Biochemist: The target is a DsrE-like protein from Zymobacter.

Target sequence: MAATSLLITLNHAPHGSAWAREGLEVALVAASLDQSVTLLLAGDGVFVALRGQEAGPLGQKGTLRMLEGLEMYDIGPIQVDKASLKARGLSSDHLIEGCVMCDARALLSRHANILVF

Starting antibody Fv: VH: DVQLQESGPSLVKPSQTLSLTCSVTGDNISLRKGSWIRKFPGNRLEYMGYVTSQGRTYYNPSLKSRISITRDTSKNQYYLDLNSVTTEDTATYYCANGGGRYWGQGTLVTVSA VL: DIVLTQSPATLSVTPGNSVSLSCRASQSVDLLLHWYQQKSHESPRLLIKAASIRSSGIPSRFSGSGSGTDFTLSINSVETEDFGMYFCQQLGSSTATFGGGTKLEIK

Folding the sequences together gives this model.
Amino acid sequence: MAATSLLITLNHAPHGSAWAREGLEVALVAASLDQSVTLLLAGDGVFVALRGQEAGPLGQKGTLRMLEGLEMYDIGPIQVDKASLKARGLSSDHLIEGCVMCDARALLSRHANILVF
Amino acid sequence: DVQLQESGPSLVKPSQTLSLTCSVTGDNISLRKGSWIRKFPGNRLEYMGYVTSQGRTYYNPSLKSRISITRDTSKNQYYLDLNSVTTEDTATYYCANGGGRYWGQGTLVTVSA
Amino acid sequence: DIVLTQSPATLSVTPGNSVSLSCRASQSVDLLLHWYQQKSHESPRLLIKAASIRSSGIPSRFSGSGSGTDFTLSINSVETEDFGMYFCQQLGSSTATFGGGTKLEIK
């Protein structure tokens, strides 16, 4: 049965393009309009949730602040594709708190309303 | 129709622990972030901290050594404990959820000294 | 630590006129800013989410604008029920800091 929430999928890394930031802003607006929102990080999008305090690309810092701020809007645990982490040599230990690992294919099949960034 | 209601003592002595309960109806707190906020005399608001839908907590650094926020999902309640209070902790205490959409009525707690 | 500075501290207005309230953040909070109204003896009422989105049930005379560090709450044609305190809150960090407030009062 398809879920009634909006699934927002981030497929792009936080630097090198504005896609991840744009997806996070859409999630913020949708949640602020009282839409139920689920955020999925897949592909290179898993890098959006990397734990790190080093001075990196400016996009990484701004995107992480936005991702952490979305928790304040009752967006549930950030869904992170397990296969995408494994393909990149990462595990849940590399991610910020508030993430849960998922099967992105299963999650996508459960939603009728999907936006991809 | 989400409603939040704070309860607890209105008077606490210095050095004691302030304990408050937030009872929630009309929503399941296991799905929500719950927050505690206080308003001092003079209309200053301070965000005290939160507990997430997954049970993780965040505490304002100014309170971190003294504050505890917990919940009981079976009773649909949030709890605030603030240890070692002083007269400067006199304030109206609120619980809130829904990202600030729903607030309790607030409860005035006076720390006598 | 993100400090929010609200100005003016007090704003006197005749009902029917329009006003703007300012909130300035010490560092960028992107769009992560809420506005609240609080009348005497009441709980805060969420007016604006994410800088510009009216909360459900909020009259269209309230609007928010801004991003980054500078934010404005506008009230077109102030009504007598609008008098009270107005607060901004940043949600760009877990400290979720509030501004010091603006008191809107009848002239």

Structural biologist: Every structure and binding outcome here is a computer prediction, not a measurement.

Biochemist: Numbering sequentially along the heavy (HC) and light (LC) chains, what does LC Ser28Asp do to target engagement?

Structural biologist: The serine, in CDR-L1, only grazes target Arg65. Engagement is predicted to strengthen, so this variant becomes the reference. The aspartate gains a backbone hydrogen bond to Arg65, while HC Gly98 loses one to target Asp74. No salt bridge appears, so the benefit may come from how the loop sits.

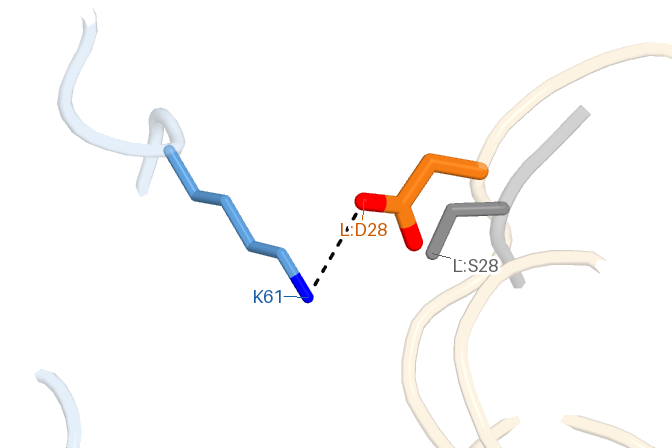
LC Ser28Asp, with the old side chain gray, the new one orange and target Lys61 blue. Dashes in these pictures mark polar contacts in a single prediction; the description keeps to bonds found in a majority of the models.

Biochemist: Does HC Arg56Ser with LC Leu91Ile make a weaker binder?

Structural biologist: The CDR-H2 arginine forms salt bridges with target Glu71 and Glu97, and the CDR-L3 leucine rests on target Met72. Yes, the prediction is much weaker. Isoleucine keeps Met72 and adds target Tyr73, but serine loses both bridges. That loss is the likelier cause, even though HC Lys33 now pairs with Glu71.

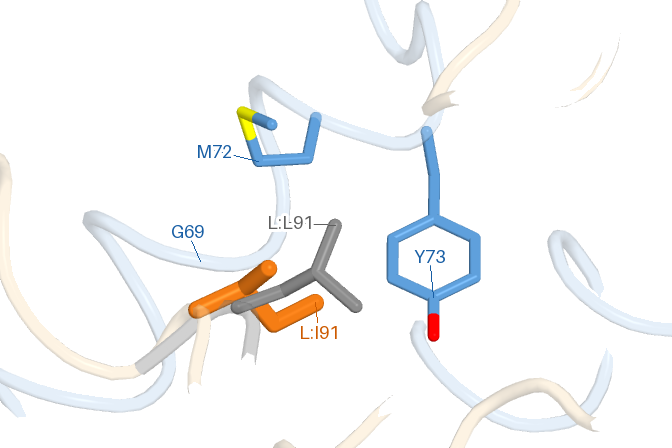
LC Leu91Ile beside target Gly69, Met72 and Tyr73.

Biochemist: Would LC Gly92Ala with LC Ser94Arg help or hurt?

Structural biologist: In CDR-L3, the glycine makes a backbone hydrogen bond to target Arg65, and the serine has no lasting contact. Neither, really, as modelled. Alanine trades that bond for packing, and arginine pairs with target Glu97. Lost CDR-L1 contacts with target Met66 and Gly69 may offset the gain.

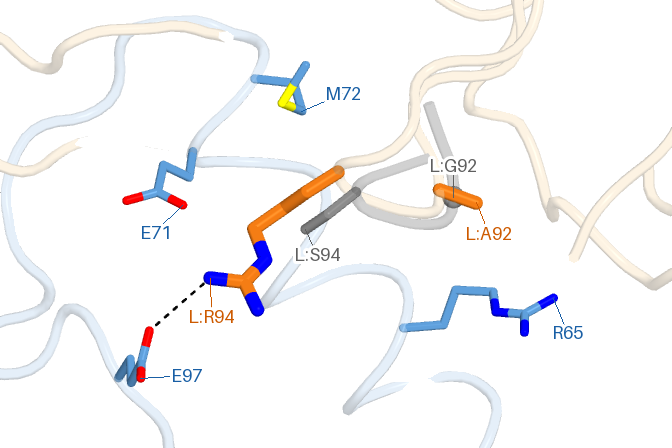
LC Gly92Ala and Ser94Arg with target Arg65, Glu71, Met72 and Glu97.

Biochemist: Up, down or flat: where does binding go with HC Thr52Asn and LC Asp28Tyr?

Structural biologist: The threonine brushes target Glu71, and the aspartate has its backbone bond to target Arg65. Predicted binding goes down. Asparagine hydrogen-bonds to Glu71 and tyrosine keeps the backbone bond, so neither contact explains the drop. LC Asp30 now lies near target Glu25, and repulsion there may contribute.

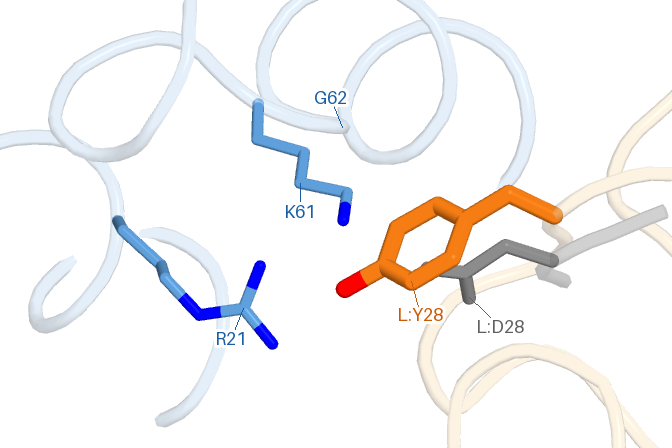
LC Asp28Tyr near target Arg21, Lys61 and Gly62.

Biochemist: Predict the consequence of HC Arg101Tyr with LC Asp28Leu, Leu31Thr and Leu33Phe.

Structural biologist: The arginine pairs with target Asp34, and the aspartate bonds to target Arg65. LC Leu31 lies against target Leu28, and LC Leu33 skims target Tyr73. Expect far weaker engagement. The variant has no reliable placement on the target, so there are no new contacts to interpret and no one substitution to blame.

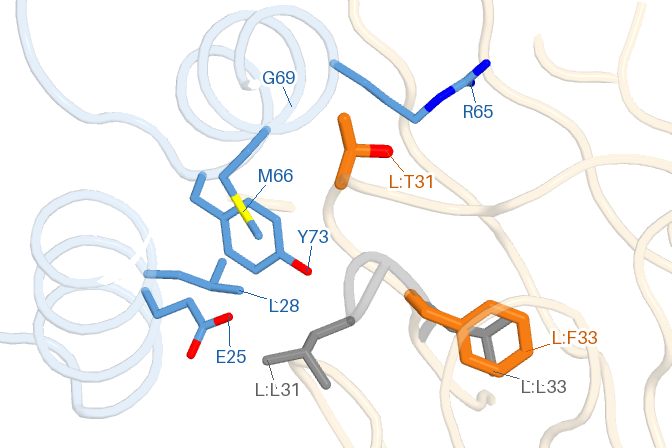
LC Leu31Thr and Leu33Phe, overlaid on the earlier design's pose, with target Glu25, Leu28, Met66 and Tyr73.

Biochemist: Does HC Tyr50Leu weaken binding?

Structural biologist: This CDR-H2 tyrosine hydrogen-bonds to target Glu71 and leans on target Met72. Yes, computed binding is far weaker. Leucine still meets Met72 but has no hydroxyl for Glu71, and light-chain contacts with target Arg65 and Gly69 are lost too. The tyrosine may help seat the whole Fv.

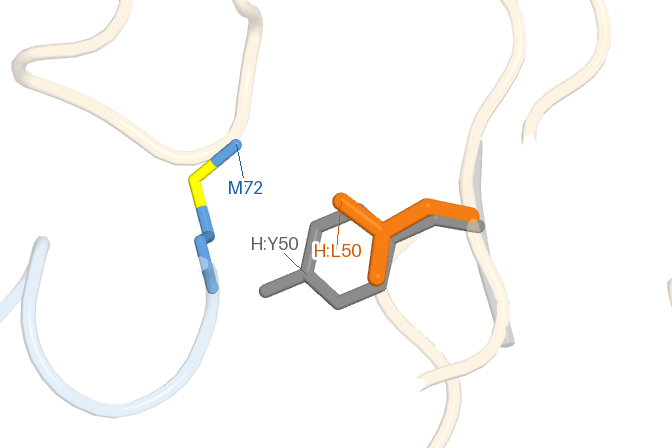
HC Tyr50Leu at target Met72, with the old binder overlaid on the new pose.

Biochemist: Would HC Gln54Gly with LC Asp30Gly, Leu32Phe and Ser93Thr help or hurt?

Structural biologist: The glutamine touches target Pro77, and the aspartate pairs with target Arg21 and contacts Met66. The leucine nestles among target Leu28, Arg65, Met66, Gly69 and Tyr73, while the serine just reaches Arg65. They are predicted to hurt badly. The glycines give up Pro77 and the salt bridge, though LC Asp28 picks up Arg21. Phenylalanine meets target Leu28, Met66 and Leu70, and threonine meets Arg65. Removing two contacting side chains plausibly costs both grip and loop rigidity.

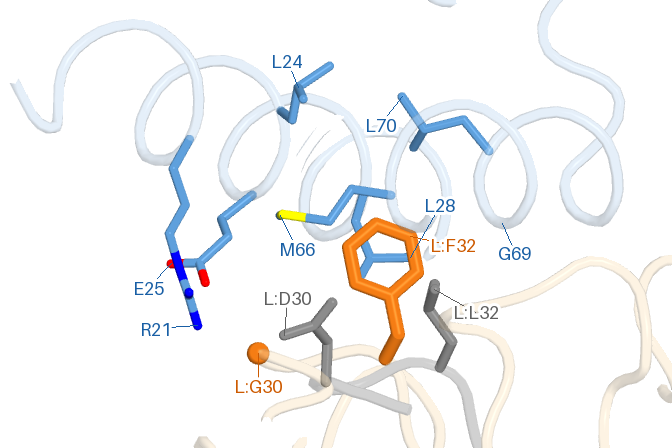
LC Leu32Phe and Asp30Gly with target Arg21, Glu25, Leu28, Met66 and Leu70.

Biochemist: Up, down or flat for HC Tyr50Ile?

Structural biologist: The tyrosine, again, holds target Glu71 and Met72. Sharply down, in the prediction. Isoleucine retains only Met72, and LC His34 loses its hydrogen bond to target Tyr73. As with leucine, hydrophobic contact alone seems insufficient, suggesting that the ring, the hydroxyl or both matter.

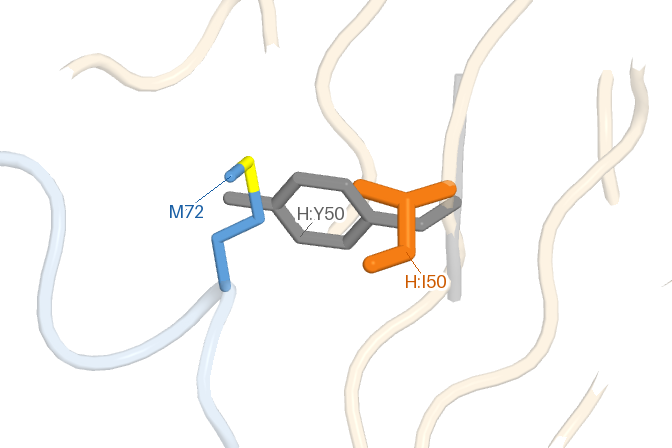
HC Tyr50Ile at target Met72, with the old binder overlaid on the new pose.

Biochemist: What happens to engagement with HC Arg32Lys and LC Asp28Tyr, Asp30Ala and Ala50Ile?

Structural biologist: The arginine grazes target Asp74. LC Asp28 bonds to target Arg65, and LC Asp30 engages target Arg21 and Met66. LC Ala50 sits against target Leu28 and Tyr73, with a backbone bond to the latter. Predicted engagement is weaker. Lysine contacts Asp74, tyrosine adds target Lys61 and Gly62, and isoleucine reaches target Val29 and Ser32. This packing may not repay the lost Arg21 salt bridge and Tyr73 bond.

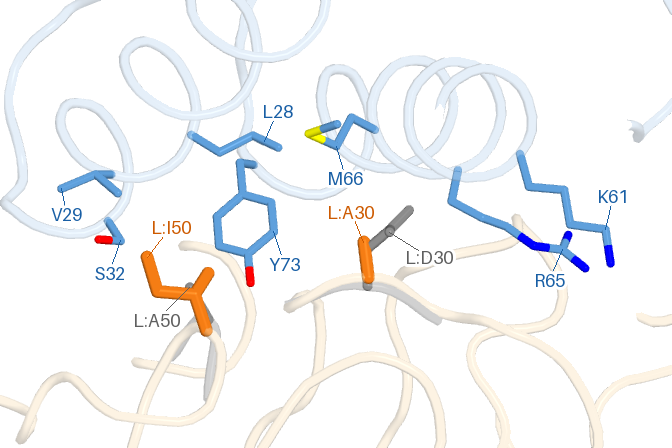
LC Ala50Ile and Asp30Ala with target Leu28, Val29, Ser32, Met66 and Tyr73.

Biochemist: Is the binder weaker with HC Lys33Met and Arg56Pro?

Structural biologist: The CDR-H1 lysine lies on target Met72 and makes a backbone bond to target Asp74, while the arginine bridges target Glu71 and Glu97. Yes, it is modelled as weaker. Methionine contacts Glu71 and Met72, and HC Ser53 gains hydrogen bonding to Glu71. Proline cannot replace the salt bridges, so the missing charge is again a suspect.

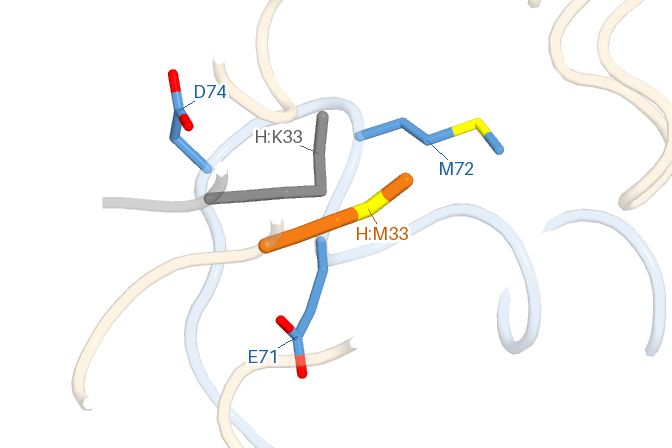
HC Lys33Met with target Glu71, Met72 and Asp74.

Biochemist: Would HC Gln54Tyr with LC Ser94Arg help or hurt?

Structural biologist: The glutamine rests on target Pro77, and the serine has no consistent partner. They are predicted to help, and both enter the reference. Tyrosine covers target Gly76 and Pro77 and hydrogen-bonds to target Glu71. Arginine pairs with that same glutamate, and HC Tyr50 and Thr52 close in around it. Surrounding Glu71 probably drives the gain, though neither substitution is isolated.

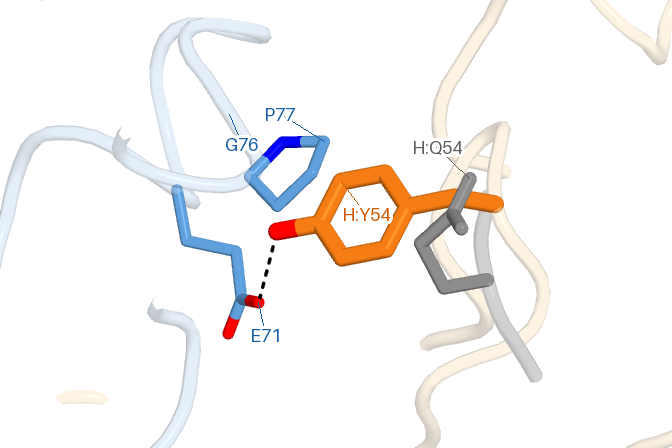
HC Gln54Tyr with target Glu71, Gly76 and Pro77.

Biochemist: Up, down or flat for LC Asp28Tyr alone?

Structural biologist: The aspartate still has its backbone bond to target Arg65. Computed binding is essentially flat, so aspartate stays. Tyrosine preserves the bond and adds target Lys61, to little effect. This hints that the other substitutions caused the declines in earlier variants carrying it.

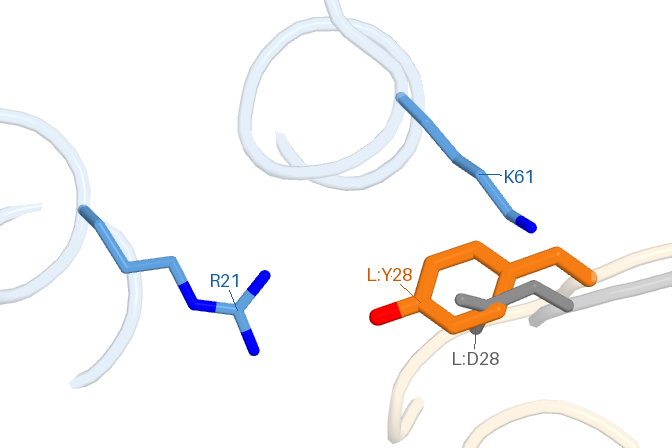
LC Asp28Tyr near target Arg21 and Lys61.

Biochemist: Predict the consequence of HC Lys33Leu and Gly100Gln with LC Leu32Phe and Gly92Leu.

Structural biologist: The lysine engages target Met72 and Asp74, while HC Gly100 has no stable contact. LC Leu32 touches target Leu28, Arg65 and Tyr73, and LC Gly92 has its backbone bond to Arg65. Expect stronger engagement, making this the reference. HC Leu33 preserves the lysine's contacts, and the glutamine finds no partner. Phenylalanine fits among target Leu28, Met66, Gly69, Leu70 and Tyr73, and LC Leu92 covers Arg65 and Met66. Filling this largely nonpolar patch probably outweighs the lost backbone bonds to Arg65. The same phenylalanine appears in an earlier, much poorer variant, so it is no guarantee by itself.

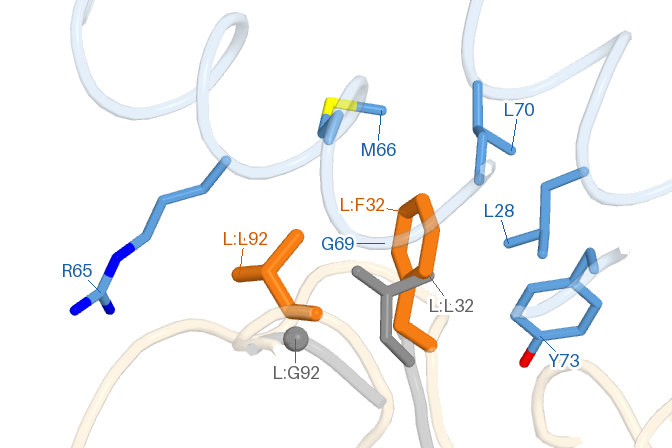
LC Leu32Phe and Gly92Leu with target Leu28, Arg65, Met66, Gly69, Leu70 and Tyr73.

Biochemist: Do HC Arg56Val and Gly99Tyr with LC Phe32Leu and Lys49Tyr make a weaker binder?

Structural biologist: The arginine bridges target Glu71 and Glu97, the glycine skims target Met72 and Asp74, and the phenylalanine fills that nonpolar patch. The framework lysine pairs with target Asp34 and bonds to the backbone of target Ser32. Yes, far weaker by prediction. HC Tyr99 gains target Ser32 and Tyr73, and LC Tyr49 lies on target Ser32 and Leu33. But the salt bridges vanish, and LC Leu32 reaches only target Leu28 and Tyr73. These losses likely compound.

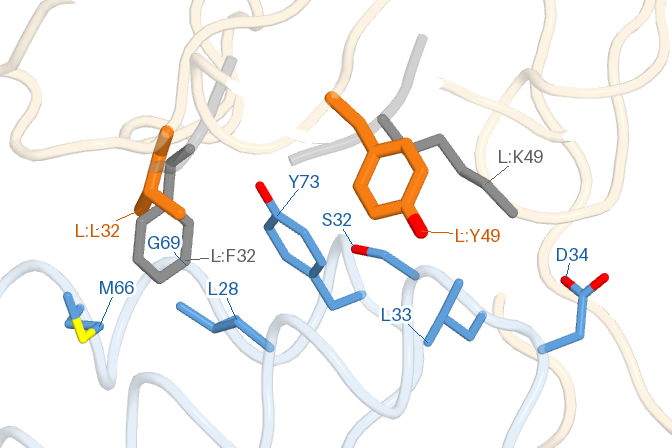
LC Phe32Leu and Lys49Tyr with target Leu28, Ser32, Leu33, Asp34 and Tyr73.

Biochemist: Would HC Leu31Tyr and Arg56Lys with LC Asp28Asn and Leu31Pro help or hurt?

Structural biologist: The arginine holds both target glutamates, while the others, in order, only brush target Asp74, Arg21 and Leu28. The set is expected to hurt greatly. Lysine keeps the Glu71 salt bridge but trades the Glu97 bridge for a bond to its backbone. Proline settles against Leu28, tyrosine and asparagine make little contact, and LC Asp30 loses Arg21. The two broken bridges may be responsible, perhaps with proline reshaping CDR-L1.

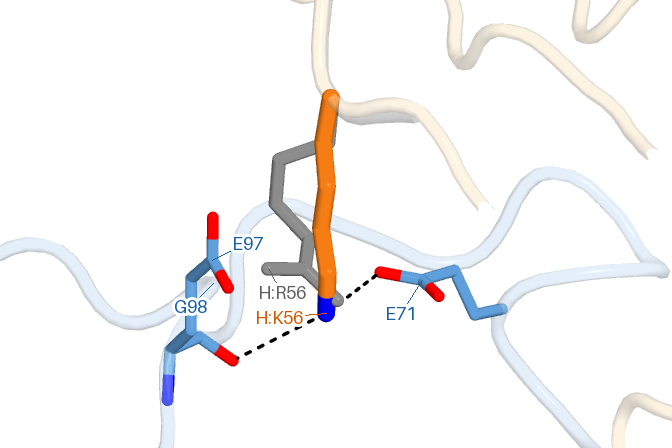
HC Arg56Lys with target Glu71, Glu97 and Gly98.

Biochemist: Up, down or flat for HC Thr52Val?

Structural biologist: The threonine sits against target Glu71. Predicted binding is about flat, and the reference stands. Valine has a similar shape and makes the same contact, so the hydroxyl appears dispensable.

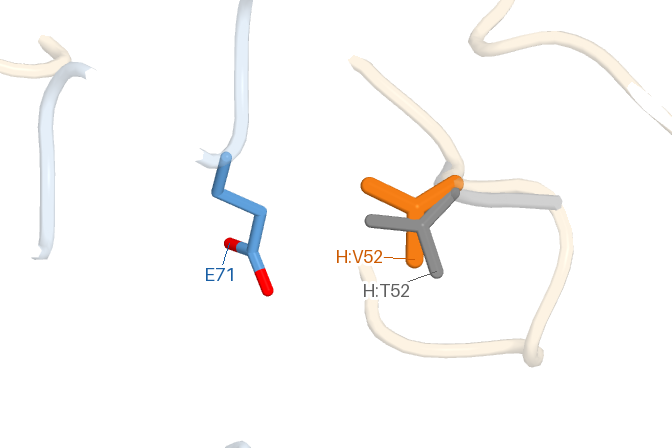
HC Thr52Val beside target Glu71.

Biochemist: What does LC Lys49Tyr alone do to engagement?

Structural biologist: The lysine engages target Ser32 and pairs with target Asp34. Modelled engagement weakens. Tyrosine keeps the packing and hydrogen bond at Ser32 and adds target Leu33, but forfeits the salt bridge. Charge pairing seems worth more here than extra surface.

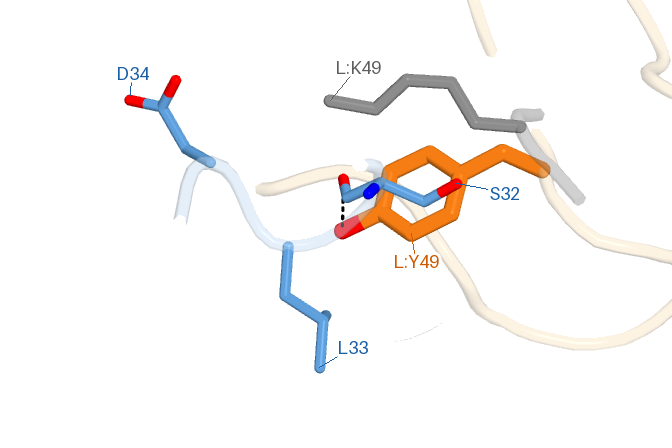
LC Lys49Tyr with target Ser32, Leu33 and Asp34.

Biochemist: Does LC Leu31Lys weaken binding?

Structural biologist: In this reference the leucine hardly reaches target Leu28. No, predicted binding is about unchanged, and leucine stays. Lysine makes the same glancing contact, so the position is probably too peripheral for this swap to matter.

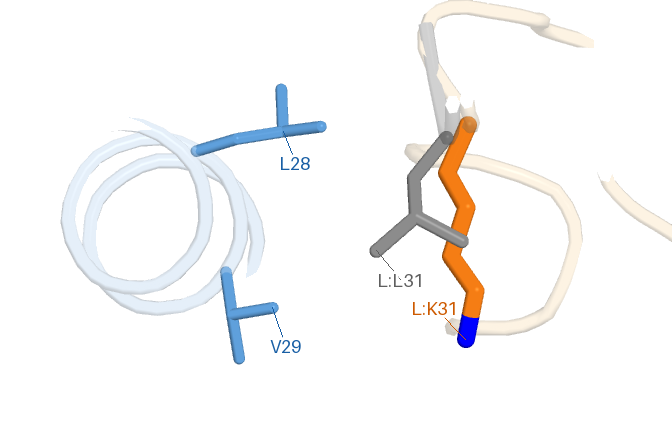
LC Leu31Lys near target Leu28 and Val29.

Biochemist: Which design is best overall?

Structural biologist: The one carrying HC Lys33Leu, Gln54Tyr and Gly100Gln with LC Ser28Asp, Leu32Phe, Gly92Leu and Ser94Arg. Its predicted binding is far better than the starting design's, and its interface is confidently modelled.

Final sequence: VH: DVQLQESGPSLVKPSQTLSLTCSVTGDNISLRLGSWIRKFPGNRLEYMGYVTSYGRTYYNPSLKSRISITRDTSKNQYYLDLNSVTTEDTATYYCANGGQRYWGQGTLVTVSA VL: DIVLTQSPATLSVTPGNSVSLSCRASQDVDLFLHWYQQKSHESPRLLIKAASIRSSGIPSRFSGSGSGTDFTLSINSVETEDFGMYFCQQLLSRTATFGGGTKLEIK

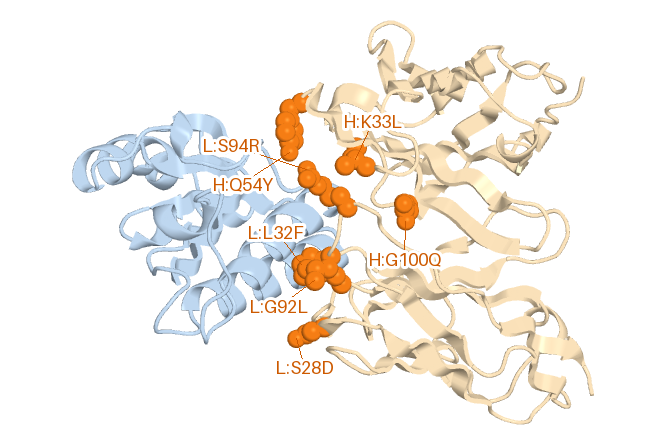
The whole final complex, with the target pale blue, the binder pale orange and side chains that differ from the start as orange spheres.

Biochemist: So what does this target want from a binder?

Structural biologist: The predictions favor a well-filled hydrophobic center ringed by complementary charges. In the center, LC Phe32, Leu91 and Leu92 and HC Leu33 cover target Leu28, Met66, Leu70, Met72 and Tyr73. Beside it, HC Tyr50 and Tyr54 combine aromatic packing with hydrogen bonds to target Glu71. Around the edge, HC Arg56 pairs with target Glu71 and Glu97, LC Lys49 with target Asp34, and LC Asp30 with target Arg21. Aspartate is favored over serine at LC 28, while tyrosine there, valine at HC 52 and lysine at LC 31 are tolerated.

The clearest things to avoid are leucine or isoleucine at HC 50 and tyrosine in place of LC Lys49. Every variant replacing HC Arg56 or LC Asp30 also fares worse, though always alongside other substitutions. The predictions favor adding packing while keeping those salt bridges intact.